The target is bacterial large ribosomal subunit protein bL17: MRHNVHGRKFSRTSNQRRALLKGLLNSLLEHDKIKTTEAKAKTLRPLVERMITLARTDTMANRRLAFSRLGQKKTVKRLFETVAPRYAERKGGYSRIVRIGVRTGDAAMIAQIELI

The starting design is a 94-residue minibinder: EEEEEEEEEELSEEEREALLAEIRAEMEEVESSDGEVSEEYIDEFAARADIVIDLVEKAAAEGGSDDAYEELVELEKAALDALFALLERFEEQQ

Backbone model:
């Protein structure tokens, strides 16, 4: 049952939006690639690359910030202990976007964002 | 990209407050707007959200105060939520 807190048309959607994008980030960091709309992939790319850059400096403050963004301790651990070390000698360019095709229902361009 | 070793994004308190006020105003426009959303507007707002992300990361690196740092983190969360709202509205228009 949903509560109509605040009375604004966006308050319930806000929680769902946060969960959706957090889920996309978590999936990308866990599986190295995901498929989503091109619009979302373009937005995710700088976010995930900033997460990787953040994780190259392993401090409590950075882990806390990463957890605030990801919401899952296992993904934060993977980010700092597996993903970021993978790119220790690289400065940026950790991901790419490959267009796949147009989705039938809404004609959205679907793309795969993947960690290199 | 920057000339300074200090990450060059060291804004004065006044510049930071003005920037944050601009971003908060943009977020309120997102909540109050009923119009169609273009990809161009999403890109512009994403650039604003990116600035907030930079400020949060700089504050984390500096050790930041609890109150000031938490205010930036809350602004980042709100900016990303607003960005997600624009993305969802754009996709629902399709």
């Amino acid at each position: 049952m949903r509560h109509n807190v605040h009375g604004r048309k966006f308050s319930r959607t806000s929680n769902q939006r946060r969960a959706l994008l957090k889920g996309l980030l978590n999936s990308l960091l866990e599986h190295d690639k995901i498929k989503t709309t091109e619009a979302k992939a373009k937005t995710l790319r700088p976010l995930v690359e900033r997460m990787i850059t953040l994780a190259r400096t392993d401090t409590m403050a950075n882990r806390r910030l990463a957890f605030s963004r990801l919401g899952q301790k296992k993904t934060v651990k993977r980010l700092f202990e597996t993903v970021a070390p993978r790119y220790a000698e690289r400065k940026g360019g950790y991901s790419r976007i490959v267009r796949i095709g147009v989705r039938t229902g809404d004609a959205a361009m679907i793309a795969q964002i993947e960690l290199i | 990209e920057e000339e300074e070793e200090e990450e060059e994004e060291e804004l004065s308190e006044e510049e930071r407050e003005a920037l944050l006020a601009e971003i908060r105003a943009e977020m309120e426009e997102v909540e109050s707007s009923d119009g169609e959303v273009s990809e161009e507007y999403i890109d512009e707002f994403a650039a604003r959200a990116d600035i907030v992300i930079d400020l949060v990361e700089k504050a984390a690196a500096e050790g930041g105060s609890d109150d000031a740092y938490e205010e930036l983190v809350e602004l980042e969360k709100a900016a990303l939520d607003a960005l997600f709202a624009l993305l969802e509205r754009f996709e629902e228009q399709q």

The site is mostly helical, with basic target residues (Arg17, Lys40, Arg50, Arg69) alongside hydrophobic ones (Leu21, Leu47, Leu65). The binder meets it with helices 2 and 3. Each candidate mutates the incumbent, the best design so far, and is compared with it. All structures and changes in binding are computed predictions, not measurements.

## Candidate 1

What do E31F in helix 1 and F84A in helix 3 do?

Result: Predicted binding is greatly reduced. Binder Glu31 only grazes target Phe10, while binder Phe84 rests against target Leu21. The mutant has no reliable pose; lost hydrophobic bulk at 84 is a plausible cause, though either mutation could contribute.

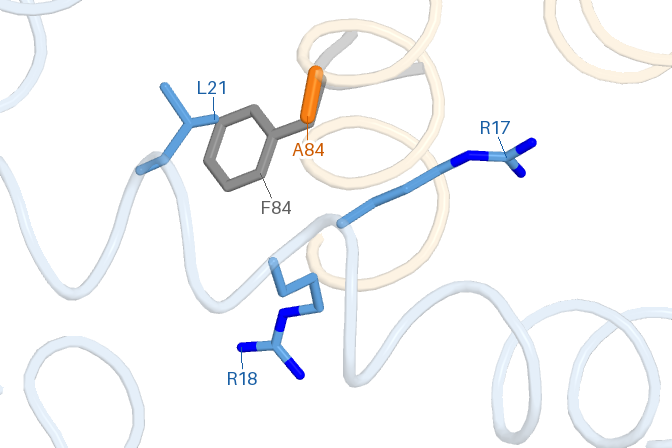
F84A, old side chain gray and new orange, with target Arg17, Arg18 and Leu21 in blue. The close-ups each come from a single predicted structure, whose polar contacts are dashed; some don't hold up in repeat predictions, and the text doesn't count them.

## Candidate 2

How do D54N in helix 2 and E76L in helix 3 fare?

Result: They rank far lower. Binder Asp54 and Glu76 form salt bridges with target Arg50 and Arg69, respectively. Removing both charges may explain why no convincing complex emerges.

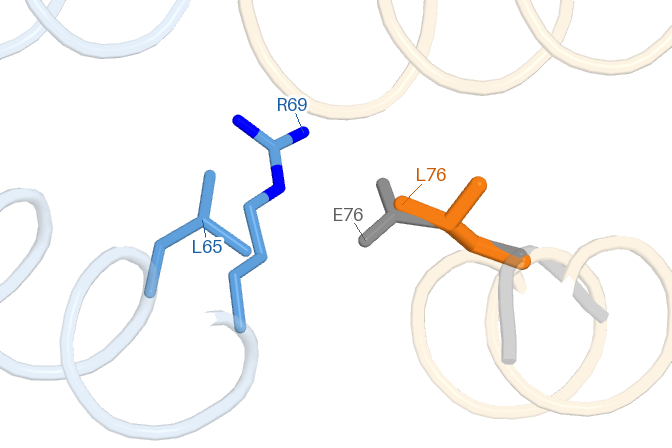
E76L overlaid on the incumbent's pose, near target Leu65 and Arg69.

## Candidate 3

What if E31F accompanies E88D in helix 3?

Result: The predicted loss is large. Binder Glu88 lies against target Arg17, and aspartate keeps its charge with less reach. The mutant's placement is uncertain, leaving the cause unresolved.

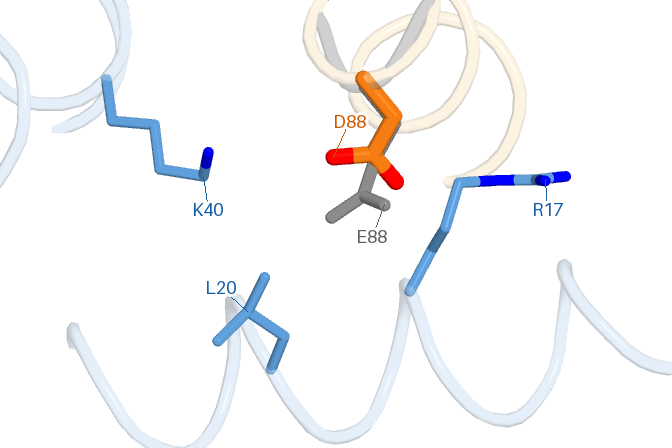
E88D overlaid on the incumbent's pose, near target Arg17, Leu20 and Lys40.

## Candidate 4

What follows from V73H and D81E in helix 3?

Result: The pair scores far below the incumbent, with no dependable pose. Binder Val73 merely brushes target Ser68, but binder Asp81 hydrogen-bonds to target Ser14 and Arg17 and salt-bridges the latter. Longer glutamate may upset that geometry, or histidine may fit poorly.

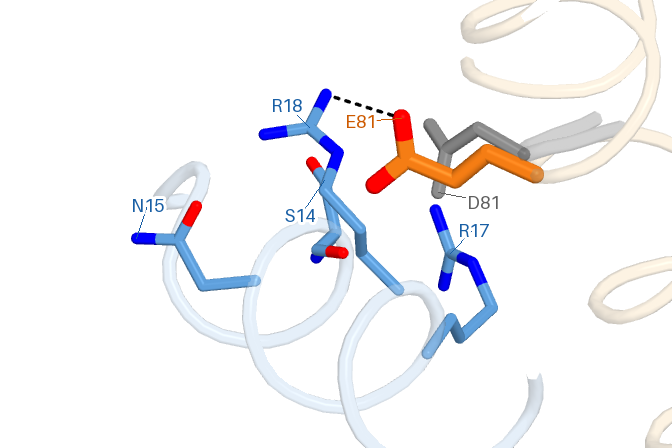
D81E beside target Ser14, Asn15, Arg17 and Arg18.

## Candidate 5

How about A85V and E88P?

Result: Predicted binding is sharply reduced. Both original residues touch target Arg17, and the mutant cannot be placed confidently. Proline, lacking a backbone amide hydrogen, may disrupt helix 3; valine also favors helices less than alanine does.

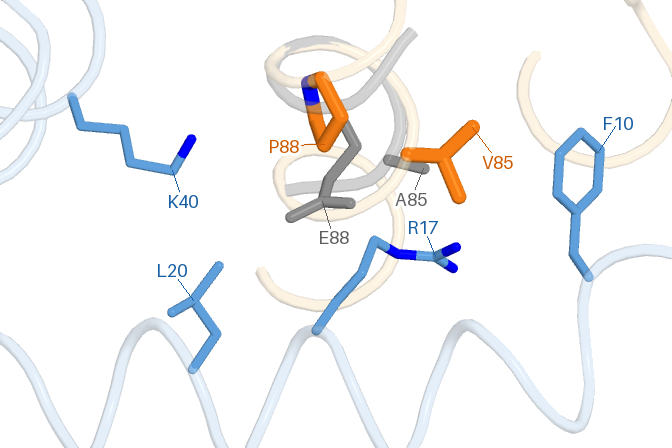
E88P and A85V overlaid on the incumbent's pose, near target Phe10 and Arg17.

## Candidate 6

What happens with E1D and A85L?

Result: Predicted binding is improved, and both are carried forward. Binder position 1, in a loop, makes no lasting target contact either way. Leucine at 85 keeps alanine's contact with target Arg17, perhaps covering more of its aliphatic stem, and binder Phe90 gains contact with target Ala39.

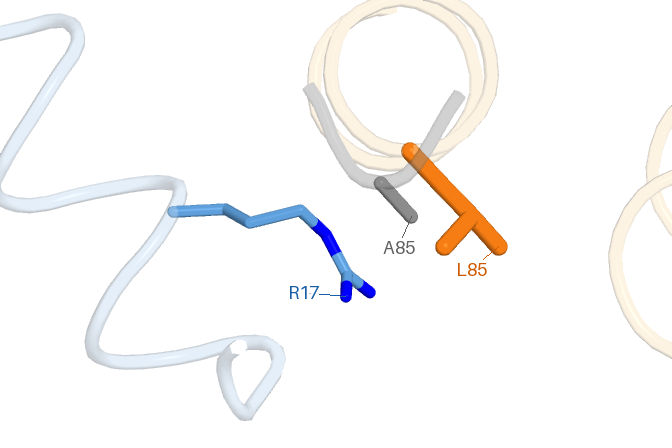
A85L beside target Arg17.

## Candidate 7

Where do L20V in helix 1 and I53M in helix 2 rank?

Result: They rank higher and join the incumbent. Binder position 20 has no steady interface role. Binder Met53 keeps isoleucine's contact with target Arg50, reaches target Leu47 and Arg69, and makes a backbone hydrogen bond with the latter. Binder Glu57 also settles against target Arg50. Methionine's flexible reach plausibly helps.

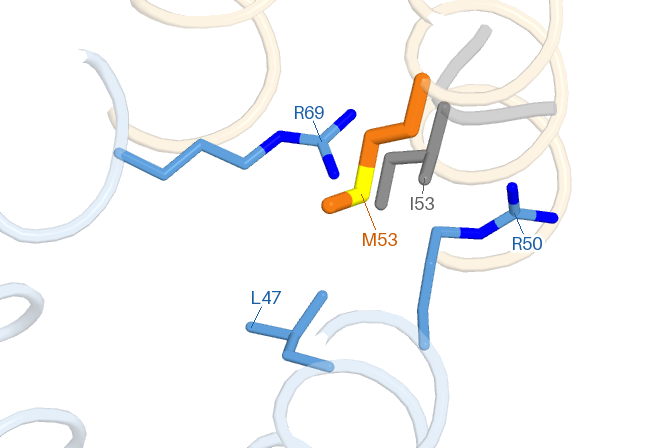
I53M among target Leu47, Arg50 and Arg69.

## Candidate 8

What comes of V56L in helix 2 and L80I in helix 3?

Result: A large predicted loss follows. Binder position 56 still touches target Leu65. Binder Leu80 spans target Leu21 and Leu47, whereas isoleucine retains only Leu21, suggesting that branching matters even at equal size.

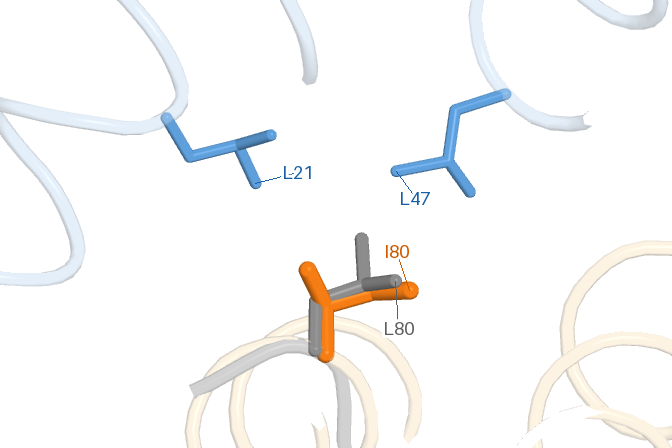
L80I with target Leu21 and Leu47.

## Candidate 9

How do L85Y and E91Q in helix 3 compare?

Result: They score far below the incumbent. Binder Tyr85 adds contact with target Phe10, but binder Gln91 gives up glutamate's hydrogen bond to target Thr37 and salt bridge with target Lys40. Binder Met53, Glu57 and Glu88 lose interactions too. The missing charge may matter, although tyrosine's bulk could also shift the fit.

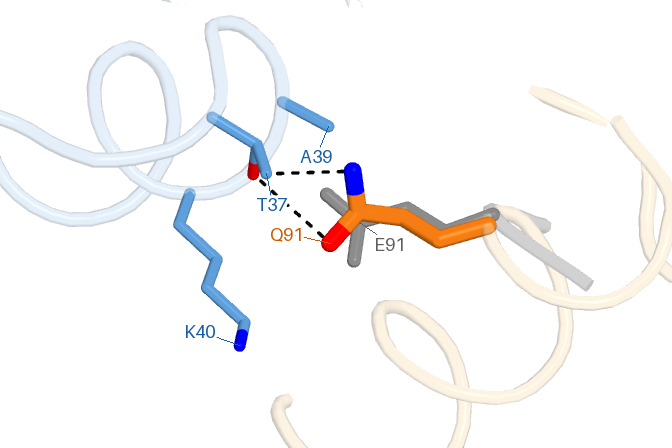
E91Q near target Thr37, Ala39 and Lys40.

## Candidate 10

What does D50V in helix 2 do alongside E88D?

Result: There is a predicted gain, and both are kept. Binder position 50 trades a salt bridge with target Arg50 for nonpolar contact with target Pro46. Binder Asp88 retains a salt bridge with target Arg12, losing the hydrogen bond to its backbone and the bridge to target Arg17. Binder Asp54 gains packing against target Arg50, while binder Met53 leaves target Leu47. The new packing may outweigh these losses.

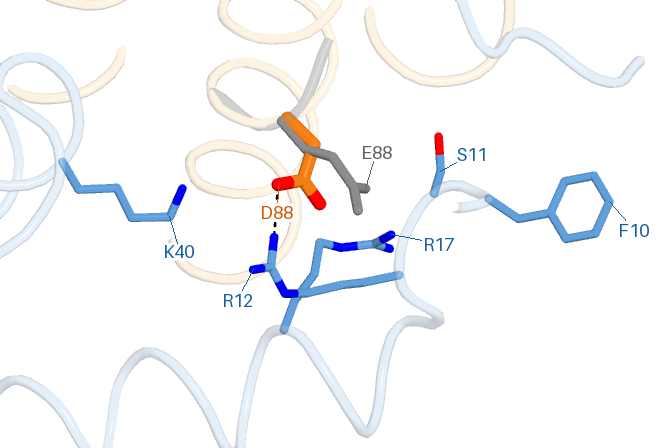
E88D near target Arg12, Arg17 and Lys40.

## Candidate 11

What is the effect of E57D in helix 2 with E91L?

Result: Predicted binding is much reduced, and the pose becomes uncertain. Binder Glu57 bridges target Arg50 and Arg69, which aspartate may be too short to do. Leucine at 91 cannot reproduce glutamate's polar bonds to target Thr37 and Lys40.

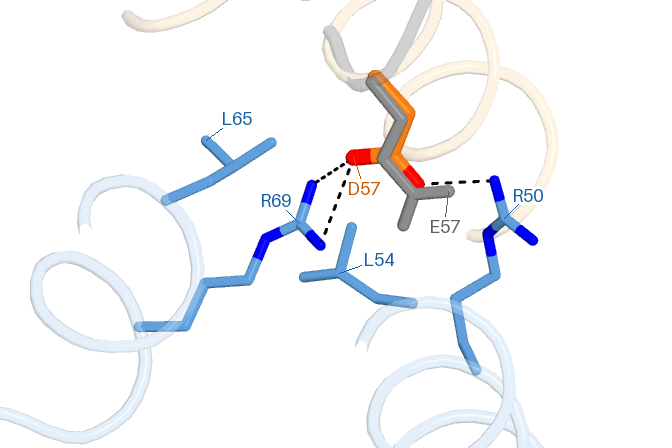
E57D among target Arg50, Leu54, Leu65 and Arg69.

## Candidate 12

Where do L80K and F84I leave the design?

Result: It ranks far lower. Binder Lys80 loses target Leu47 and brings positive charge near target Arg69. Binder Ile84 retains target Arg17 and Leu21 but loses phenylalanine's contacts with target Leu20, Leu24 and Thr43. Repulsion and thinner packing probably both contribute.

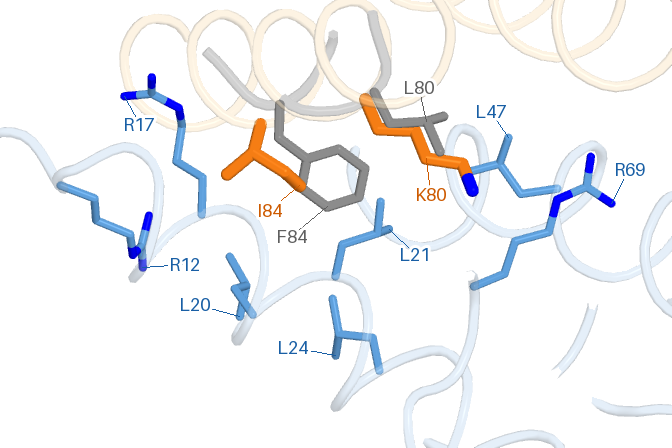
F84I and L80K with target Leu20, Leu21, Leu24, Leu47 and Arg69.

## Candidate 13

What do Y41A in helix 2 and F90Y in helix 3 bring?

Result: This candidate scores above the incumbent and replaces it. Neither residue at binder position 41 holds a target contact, and either ring at 90 lies against target Ala39. The contacts do not explain the gain.

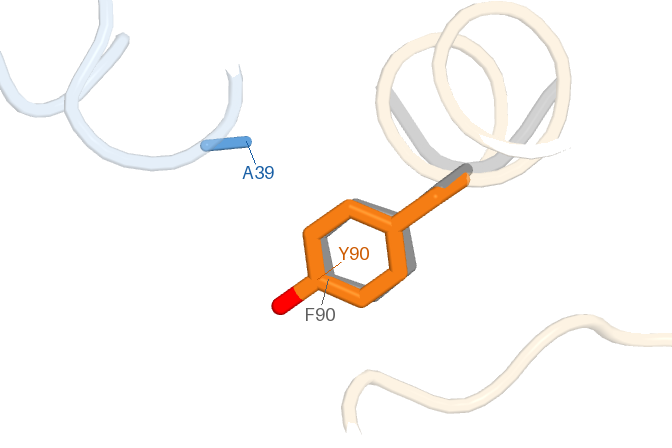
F90Y beside target Ala39.

## Candidate 14

How do Y69L and F84M in helix 3 perform?

Result: Predicted binding is essentially unchanged, so the incumbent stays. Binder position 69 loses a glancing contact with target Leu65. Binder Met84 keeps target Arg17, Leu20 and Leu21, though not Leu24 or Thr43, suggesting that a long, flexible hydrophobe can replace the ring.

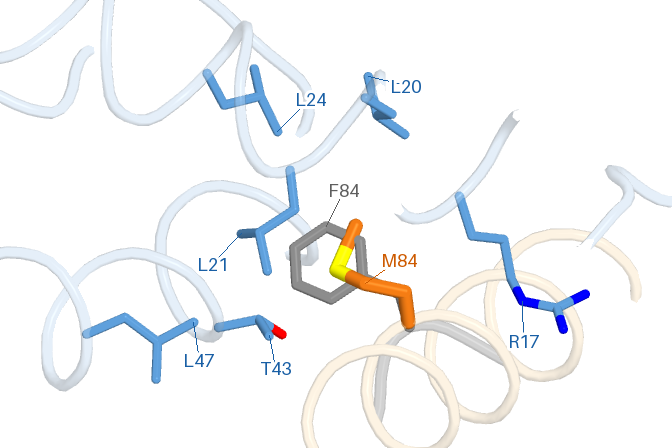
F84M among target Arg17, Leu20, Leu21, Leu24 and Thr43.

## Candidate 15

What about the loop mutation E8V with D54I?

Result: The pair ranks about level and is not adopted. Binder position 8 makes no stable target contact. Binder Ile54 still lies against target Arg50 without the salt bridge. That bridge seems dispensable here, hinting that E76L is the costlier mutation in candidate 2.

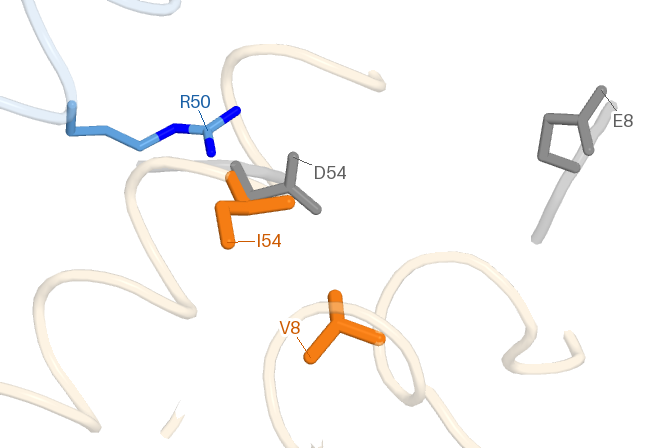
D54I and E8V, shown with target Arg50.

## Candidate 16

How does the design respond to E57L and E76N?

Result: The predicted loss is large, with no trustworthy pose. Both binder glutamates pair with target Arg69, and Glu57 also with target Arg50. Neutral replacements probably leave this basic patch short of partners.

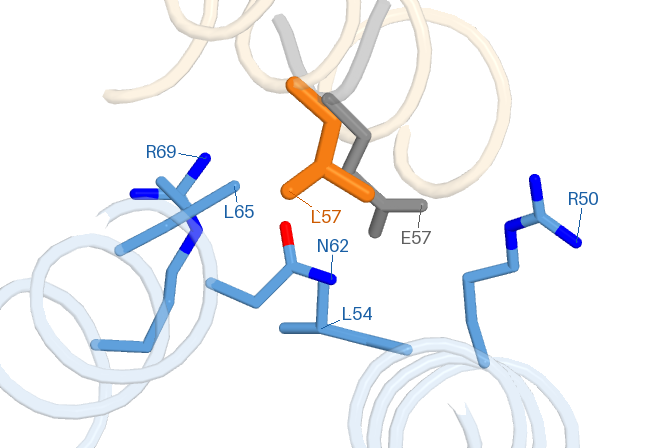
E57L near target Arg50, Leu54, Leu65 and Arg69.

## What the target wants

Candidate 13 is the best overall and ranks far higher than the start, carrying E1D, L20V, Y41A, D50V, I53M, A85L, E88D and F90Y: DEEEEEEEEELSEEEREALVAEIRAEMEEVESSDGEVSEEAIDEFAARAVIVMDLVEKAAAEGGSDDAYEELVELEKAALDALFLLLDRYEEQQ

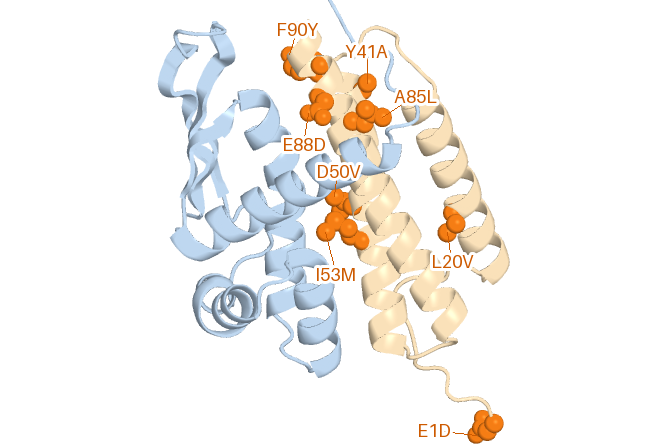
The final complex, target pale blue and binder pale orange, with side chains that differ from the start as orange spheres.

The predictions favor hydrophobic packing supported by well-placed acids. On binder helix 3, that means leucine at 80 and phenylalanine or methionine at 84 against the target's leucines, leucine at 85 against target Arg17, and Leu83, Leu87 and Tyr90 along the target helix bearing Ala39 and Thr43. On binder helix 2, Val50, Met53 and Val56 supply nonpolar contact.

The favored acids are binder Glu57 and Glu76 at target Arg69, binder Asp81 at target Ser14 and Arg17, and binder Glu91 at target Thr37 and Lys40. The predictions argue against neutralizing or resizing these, and against isoleucine or lysine at 80, alanine or isoleucine at 84, proline at 88 and possibly phenylalanine at 31. Because the mutations come in pairs, each single-position preference remains an inference.